A phenylalanine in a loop of the target sits beside a second phenylalanine, a methionine and a valine, forming a hydrophobic patch edged with charged residues. The target is the PTS sugar transporter subunit IIB from Secundilactobacillus, and the binder is a 113-residue nanobody.

Target sequence: MDIRLARIGSRLLPKQVASGWVKVTMPNRILIVSNRVVKDHLYQTLMLQSVPSGIEANVMTVKKMLAVYQDPRFDTFKPLLLTETAKDMAKLVKAALI

Starting nanobody: QVQLVESGGGLVQPGRSLRLSCAASGYRFRYNDLAWYRQAPGKQRELVASIDLFDDTDYADSVKGRFTISRDNGKNTVYLQMNSLKPEDTAVYYCNVINRPYWGQGTQVTVSS

The two are predicted to dock like this:
């Protein structure tokens, strides 16, 4: 998996990330990693309206993101990786290095 | 151009089964999160079932144990197996890619004695 950008932000997918950073990092997917947002379908709907045309998106738990990272089926993913908190990002970084 | 075509609906008696299909063209279902929604007359559209990129599933409480979502990425198709149908399951059923505004015409399911 070729992570194009990893970003921490309490708003996850602000307009600036959705339009400006996609052009610079050229991802093929946006991965939104939050245990909270997975359960909040209204927030998912509102946030995912900002996903640019031609880019796919998934919302998943921290645990599921770790499984995706290790699974060769997803080696073609070139994601923009988003978390709400530095703590969640640290869990992803620590587990991938181990 | 993205098209979603739902099929398999009909008029059935309570307790019977139906299997809905949704085929997509112009859009690839593989690795995307998919869902079935339904809308009864005068009601808001509601989520019925979802399936994620690992094929992990989730269901509305009202259909848990009776409905099963599945997909065949090779046929670019998502399914809803509906068992033990009840009159309250009467609605138009729609498939959807959760993060995209693509909707088909839907398929009518009517459960009536």
């Amino acid at each position: 998996m070729d992570i194009r950008l990893a970003r921490i932000g309490s708003r996850l997918l602000p307009k600036q990330v959705a339009s400006g950073w996609v052009k610079v990092t050229m991802p093929n997917r946006i991965l939104i990693v939050s245990n909270r947002v997975v359960k909040d379908h209204l927030y998912q709907t509102l946030m995912l309206q900002s996903v640019p045309s031609g880019i796919e998106a998934n919302v998943m738990t921290v645990k599921k993101m770790l499984a995706v990272y290790q699974d060769p089926r997803f080696d073609t993913f070139k994601p923009l990786l988003l978390t709400e908190t530095a703590k969640d990002m640290a869990k992803l970084v620590k587990a991938a290095l181990i | 151009q993205v098209q979603l075509v739902e099929s398999g609906g009909g008029l059935v008696q309570p307790g019977r089964s139906l299997r809905l299909s949704c085929a997509a063209s112009g859009y690839r279902f593989r690795y995307n999160d998919l869902a079935w929604y339904r809308q009864a007359p005068g009601k808001q559209r509601e989520l019925v079932a979802s399936i994620d990129l690992f094929d992990d599933t989730d269901y509305a409480d009202s259909v848990k144990g009776r409905f099963t979502i599945s997909r065949d990425n090779g046929k670019n198709t998502v399914y809803l197996q509906m068992n033990s149908l009840k009159p309250e399951d009467t609605a138009v059923y729609y498939c959807n890619v959760i993060n995209r505004p693509y909707w088909g015409q839907g398929t009518q399911v009517t459960v009536s004695s």

Every structure and binding outcome here is a computer prediction rather than a measurement. Numbering runs sequentially along each chain, without an antibody scheme. Each mutant is made from, and compared with, the best design so far, called the working design.

## Mutant 1: Y27→L + D33→G

In the binder's CDR1, Y27 packs against and hydrogen-bonds to target E56, while D33 hydrogen-bonds to target N58. For this mutant, we'd expect weaker binding than the starting design's. It has no reliable pose, perhaps because neither new side chain can hydrogen-bond.

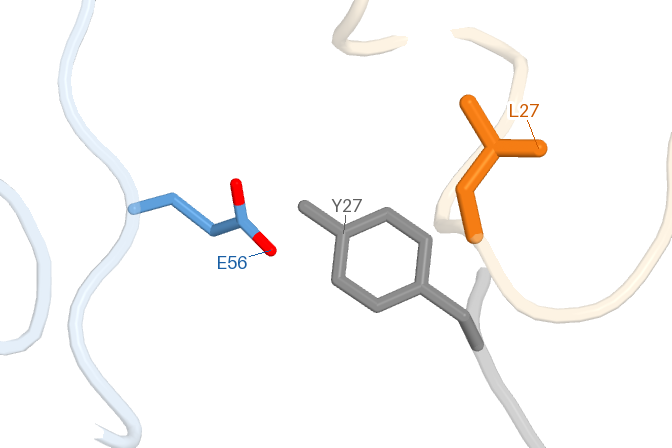
Y27→L near target E56, with the old side chain gray, the new one orange and target residues blue. Only one of the repeated predictions is pictured each time, with dashes for its possible hydrogen bonds; the text counts only contacts that most of the models share.

## Mutant 2: R30→W + D33→F

Binder R30 has no steady target contact, and D33 bonds to target N58. If both become aromatic, binding is likely to be poorer. The binder's placement becomes uncertain; losing the N58 bond or adding bulk could be responsible.

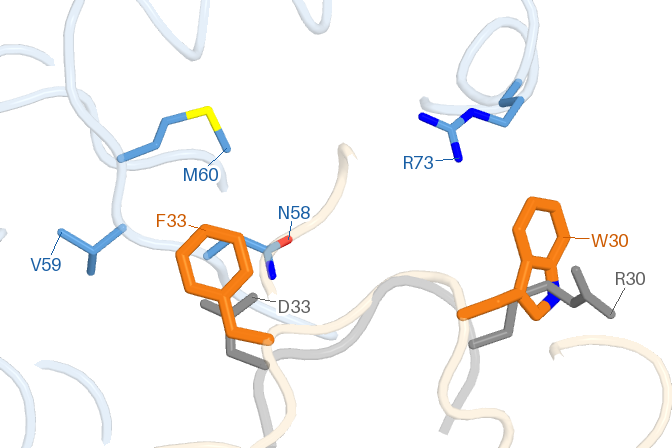
R30→W + D33→F with target N58, V59, M60 and R73.

## Mutant 3: R30→E + D33→E

These substitutions reverse the charge at binder position 30 and lengthen the acid that meets target N58. Predicted binding deteriorates, and no dependable pose emerges. Keeping the charge at 33 may not be enough, though R30→E could also be the cause.

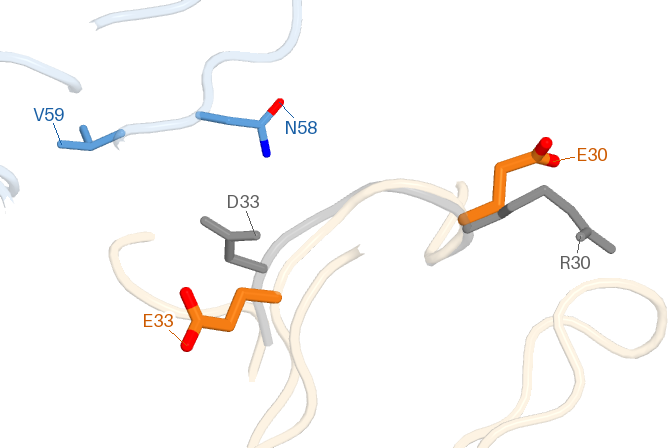
R30→E + D33→E with target N58 and V59.

## Mutant 4: Y31→E + F54→W

Binder Y31 rests on target F74 and F77 and bonds to the R73 backbone. F54, in CDR2, touches target K64, A67, V68, R73 and F74. We'd expect this pair to bind more weakly. With no trustworthy pose, we can only infer that a charge beside the phenylalanines, a larger ring at 54, or both fit poorly.

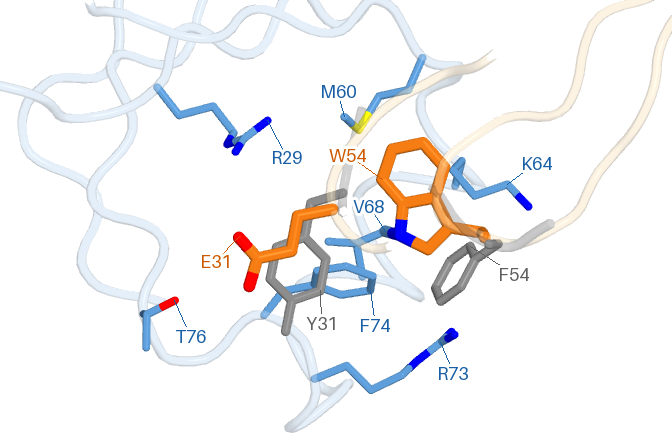
Y31→E + F54→W with target R29, M60, K64, V68, R73 and F74.

## Mutant 5: L53→V + D56→Y

Binder L53 packs against target M60, F74 and F77, and D56 forms a salt bridge with target K64. With these substitutions, binding is likely to be poorer. The pose is unresolved, but valine may fall short of the patch, and tyrosine cannot form the salt bridge.

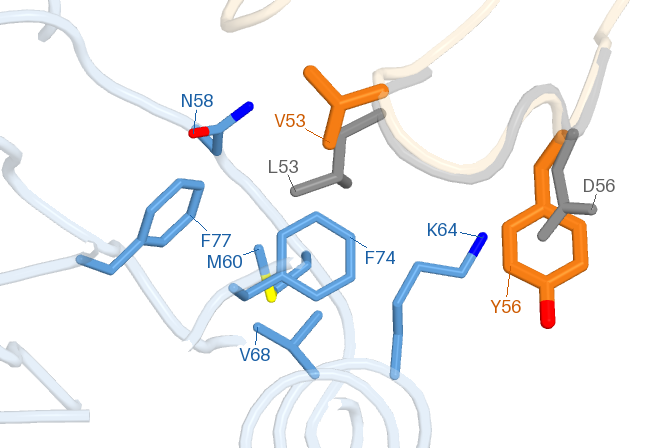
L53→V + D56→Y laid onto the earlier design's pose, with target M60, K64, F74 and F77.

## Mutant 6: D33→S

Only binder D33, the partner of target N58, changes here. Computed binding declines, with no convincing pose. This isolates position 33: serine can hydrogen-bond, but apparently lacks the reach or charge that aspartate supplies.

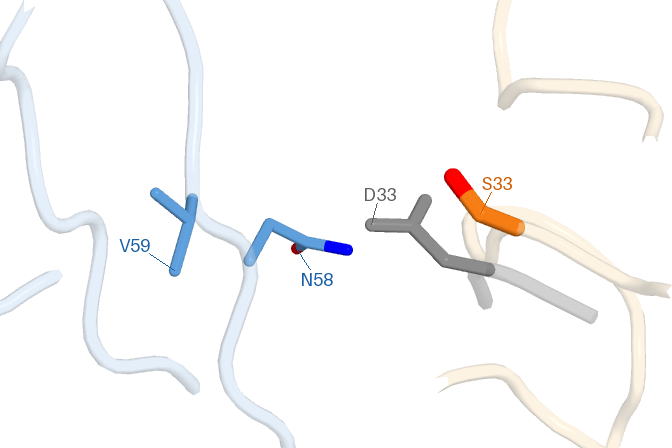
D33→S with target N58 and V59.

## Mutant 7: L53→F + D56→L

Binder L53 sits on the hydrophobic patch, and D56 pairs with target K64. For this mutant, we'd expect weaker binding. It cannot be placed with confidence; the ring may crowd the patch, and leucine offers the lysine no countercharge.

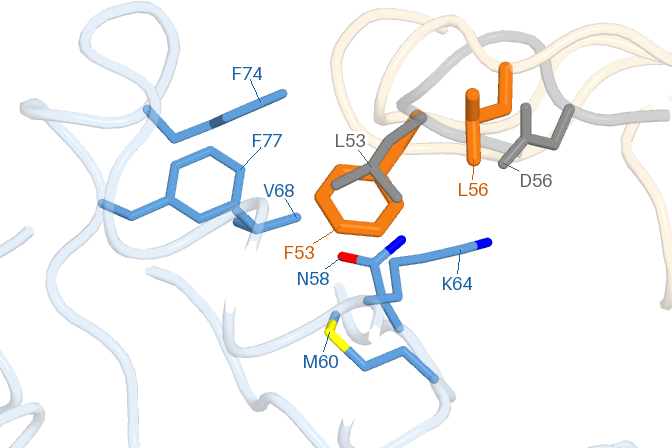
L53→F + D56→L with target M60, K64, V68, F74 and F77.

## Mutant 8: D52→W

Binder D52 also forms a salt bridge with target K64. If it becomes tryptophan, binding is likely to suffer. No clear pose is found, plausibly because a bulky neutral ring replaces a small charged partner. The starting sequence remains the working design.

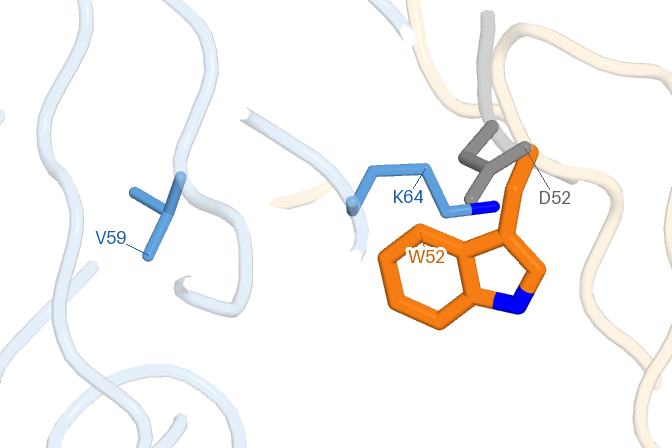
D52→W with target V59 and K64.

## Mutant 9: F54→M

Binder F54 lies against target helix residues K64, A67 and V68 and loop residues R73 and F74. With methionine, predicted binding improves greatly, and this becomes the working design.

M54 keeps the helix and F74 contacts and trades R73 for D71. Binder L53 gains target V68 and N99 gains target Q44, although R100 loses its salt bridge to target E56. A flexible hydrophobic chain probably fits here better than a rigid ring, letting its neighbors settle.

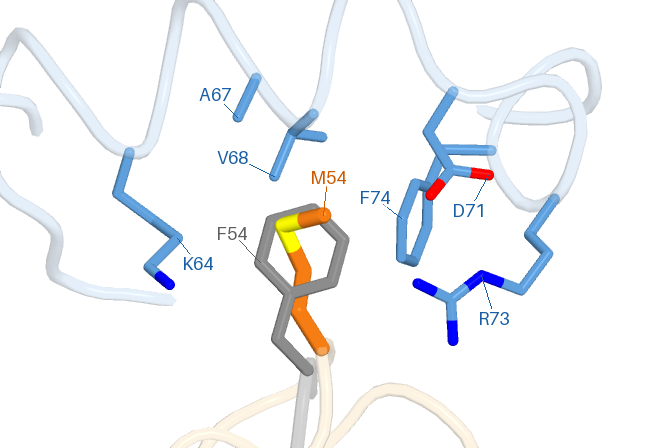
F54→M with target K64, A67, V68, D71, R73 and F74.

## Mutant 10: N32→Y + D55→E

Binder N32 now hydrogen-bonds to target R29 and E56, while D55 grazes target R73. We'd expect weaker binding than the working design's. Y32 bonds to and packs against E56 but loses R29, and binder L53 leaves target M60. E55 still only grazes R73, so tyrosine is the likelier cause, though it is not tested alone.

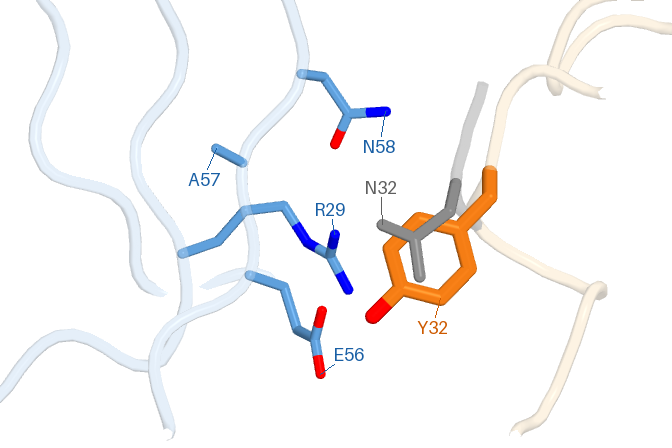
N32→Y with target R29, E56, A57 and N58.

## Mutant 11: Y27→H + M54→F

Binder Y27 only brushes target E56 at this stage, and M54 spans the target's K64 helix, D71 and F74. If both are replaced, binding is likely to be poorer. H27 hydrogen-bonds to E56 and F54 keeps methionine's partners, but binder L53 loses target M60. The returning ring may displace its neighbor.

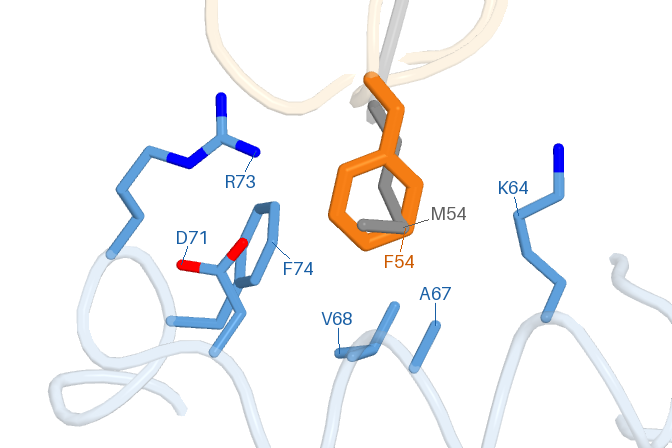
M54→F with target K64, A67, V68, D71 and F74.

## Mutant 12: Y31→W + L53→F

Binder Y31 and L53 share target F74 and F77, with L53 also touching M60 and V68. Modelled binding deteriorates. W31 adds target R73 and a backbone bond to R29, F53 trades F77 for N58, and binder M54 loses target D71. Larger rings may distort the fit even while making new contacts.

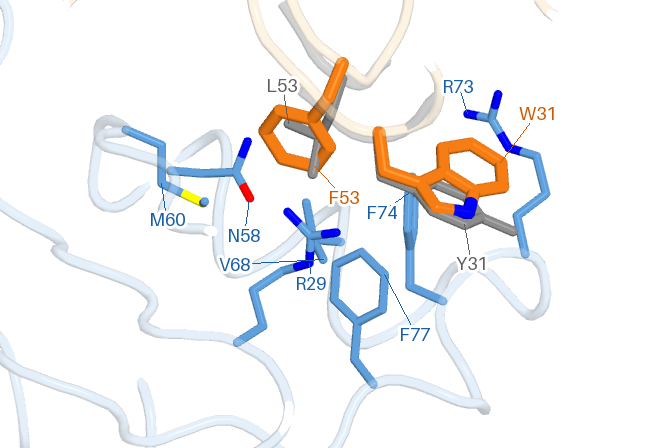
Y31→W + L53→F with target N58, M60, R73, F74 and F77.

## Mutant 13: R28→T + N99→S

Binder R28 skims target E56. N99, in CDR3, bonds to target Q44 and packs against Q44 and L48. We'd expect stronger binding from this mutant, and both substitutions join the working design.

T28 makes no steady contact, while S99 rests on target A57. Binder R100 gains hydrogen bonds to the backbone of target V51 and P52, and N32 packs against E56. The smaller serine may let CDR3 lie closer, but neither substitution is tested separately.

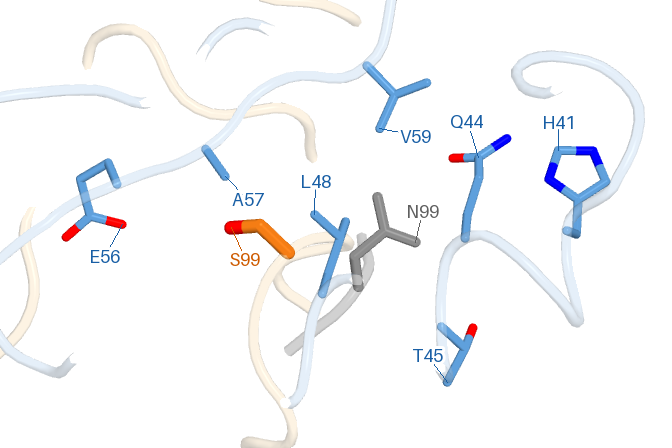
N99→S with target Q44, L48 and A57.

## Mutant 14: Y27→F + D56→N

In this working design, Y27 bonds to and packs against target E56, and D56 pairs with target K64. If the hydroxyl and charge are removed, binding is likely to be poorer. F27 scarcely reaches E56, and N56 has no steady partner. Binder T28 picks up E56, but Y31 and N32 lose hydrogen bonds to target R29. Similar shapes apparently cannot replace the missing polar chemistry.

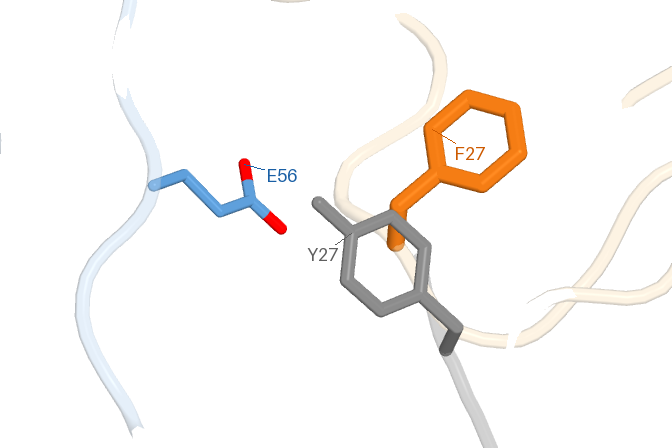
Y27→F with target E56.

## Mutant 15: P101→N

Binder P101, in CDR3, has no lasting contact with the target. Predicted binding holds steady with asparagine. N101 finds no regular partner either, which may explain the tie, and the working design keeps proline.

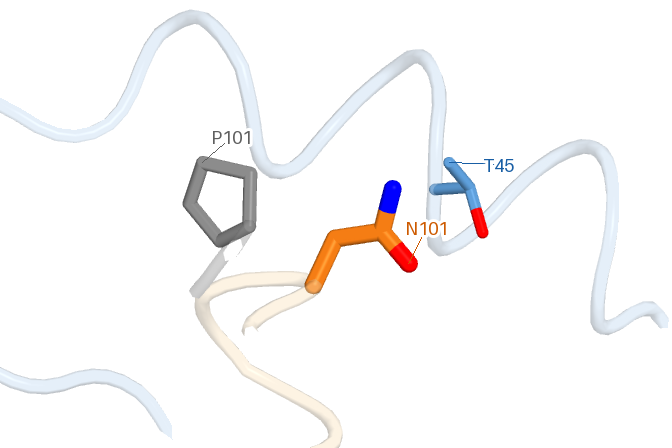
P101→N with target T45.

## Mutant 16: D33→N + S99→R

Binder D33 bonds to target N58, and S99 sits against target A57. For this pair, we'd expect weaker binding. N33 only brushes N58 and V59, R99 lies on target L48, and binder R100 loses its bonds to the backbone of target V51, P52 and I55. The amide seems a poor stand-in for aspartate, and arginine may push CDR3 away.

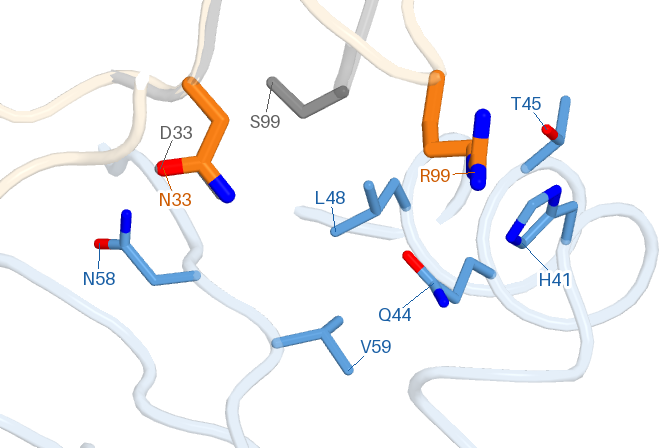
D33→N + S99→R, with the old binder laid onto the new pose, near target Q44, L48, N58 and V59.

## Mutant 17: N32→Q + P101→N

Binder N32 bonds to target R29 and packs against E56, while P101 has no steady partner. Computed binding improves, and both substitutions are carried forward.

Q32 hydrogen-bonds to both R29 and E56, and N101 touches target T45, although binder Y31 loses its backbone bond to R29. Since P101→N alone makes little difference, the gain probably involves glutamine's longer reach, perhaps with help from N101.

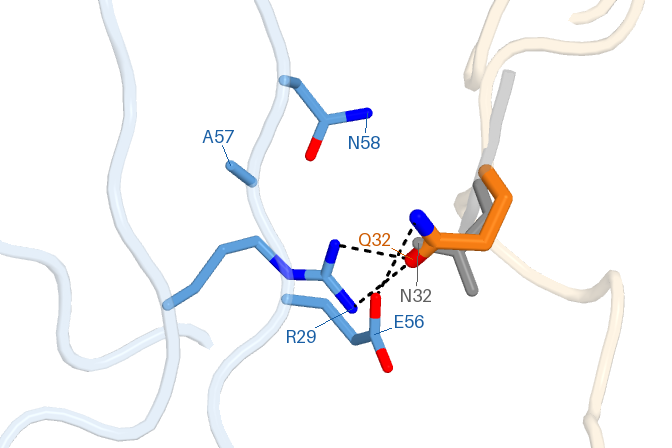
N32→Q with target R29, E56, A57 and N58.

## Mutant 18: Q32→A

Binder Q32 links target R29 and E56. If it is trimmed to alanine, binding is likely to be poorer. A32 holds neither partner; binder L47 also loses target H41, and R100 its bond to V51. This suggests that the polar link helps steady the wider interface.

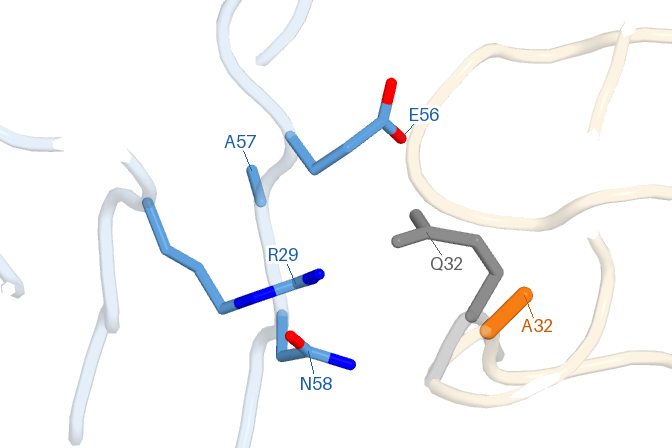
Q32→A with target R29, E56, A57 and N58.

## Mutant 19: M54→F

Binder M54 packs against target K64, A67, V68 and F74. With phenylalanine restored, we'd expect far weaker binding, so methionine stays. F54 touches the same residues plus D71, yet binder Q32 loses its bond to target R29, and R100 its bond to V51. The local contacts don't explain the drop; the ring may shift how the whole binder sits.

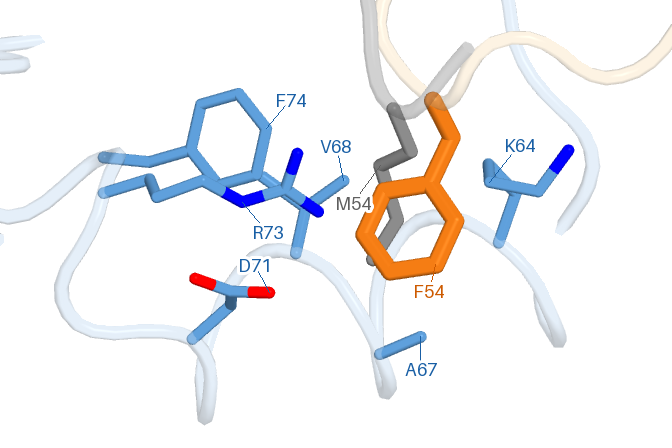
M54→F with target K64, A67, V68, D71 and F74.

## What the target wants

The best design is mutant 17, which carries R28→T + N32→Q + F54→M + N99→S + P101→N and is predicted to bind far better than the start.

Final nanobody: QVQLVESGGGLVQPGRSLRLSCAASGYTFRYQDLAWYRQAPGKQRELVASIDLMDDTDYADSVKGRFTISRDNGKNTVYLQMNSLKPEDTAVYYCNVISRNYWGQGTQVTVSS

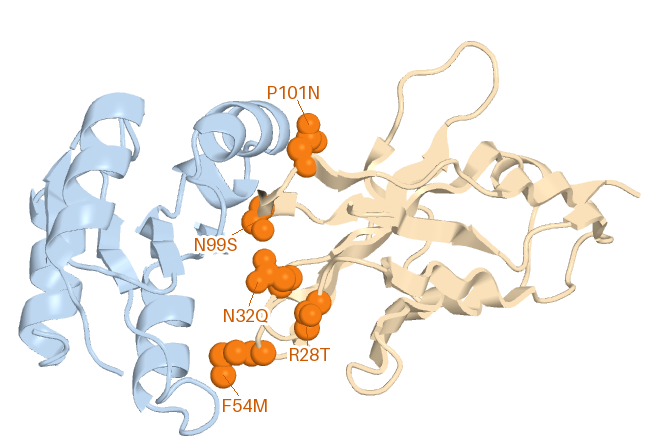
The final complex, with the target pale blue, the binder pale orange and side chains that differ from the start as orange spheres.

Over the hydrophobic patch around target F74, the predictions favor binder Y31, L53 and M54. Flexible methionine in place of phenylalanine at 54 has the clearest support, and every mutant that introduces a new aromatic residue at these positions fares worse.

Around the patch, they favor closely matched polar partners: binder D33 for target N58, Q32 for R29 and E56, and D52 for K64. Binder D56, also facing K64, and Y27, facing E56, look worth keeping, though they are only changed in pairs. In CDR3, a small residue at 99 appears to leave R100 free to bond to the backbone of target V51, P52 and I55.

The predictions argue against adding bulk over the patch or at 99, replacing the aspartates at 33, 52 and 56, and removing the amide at 32.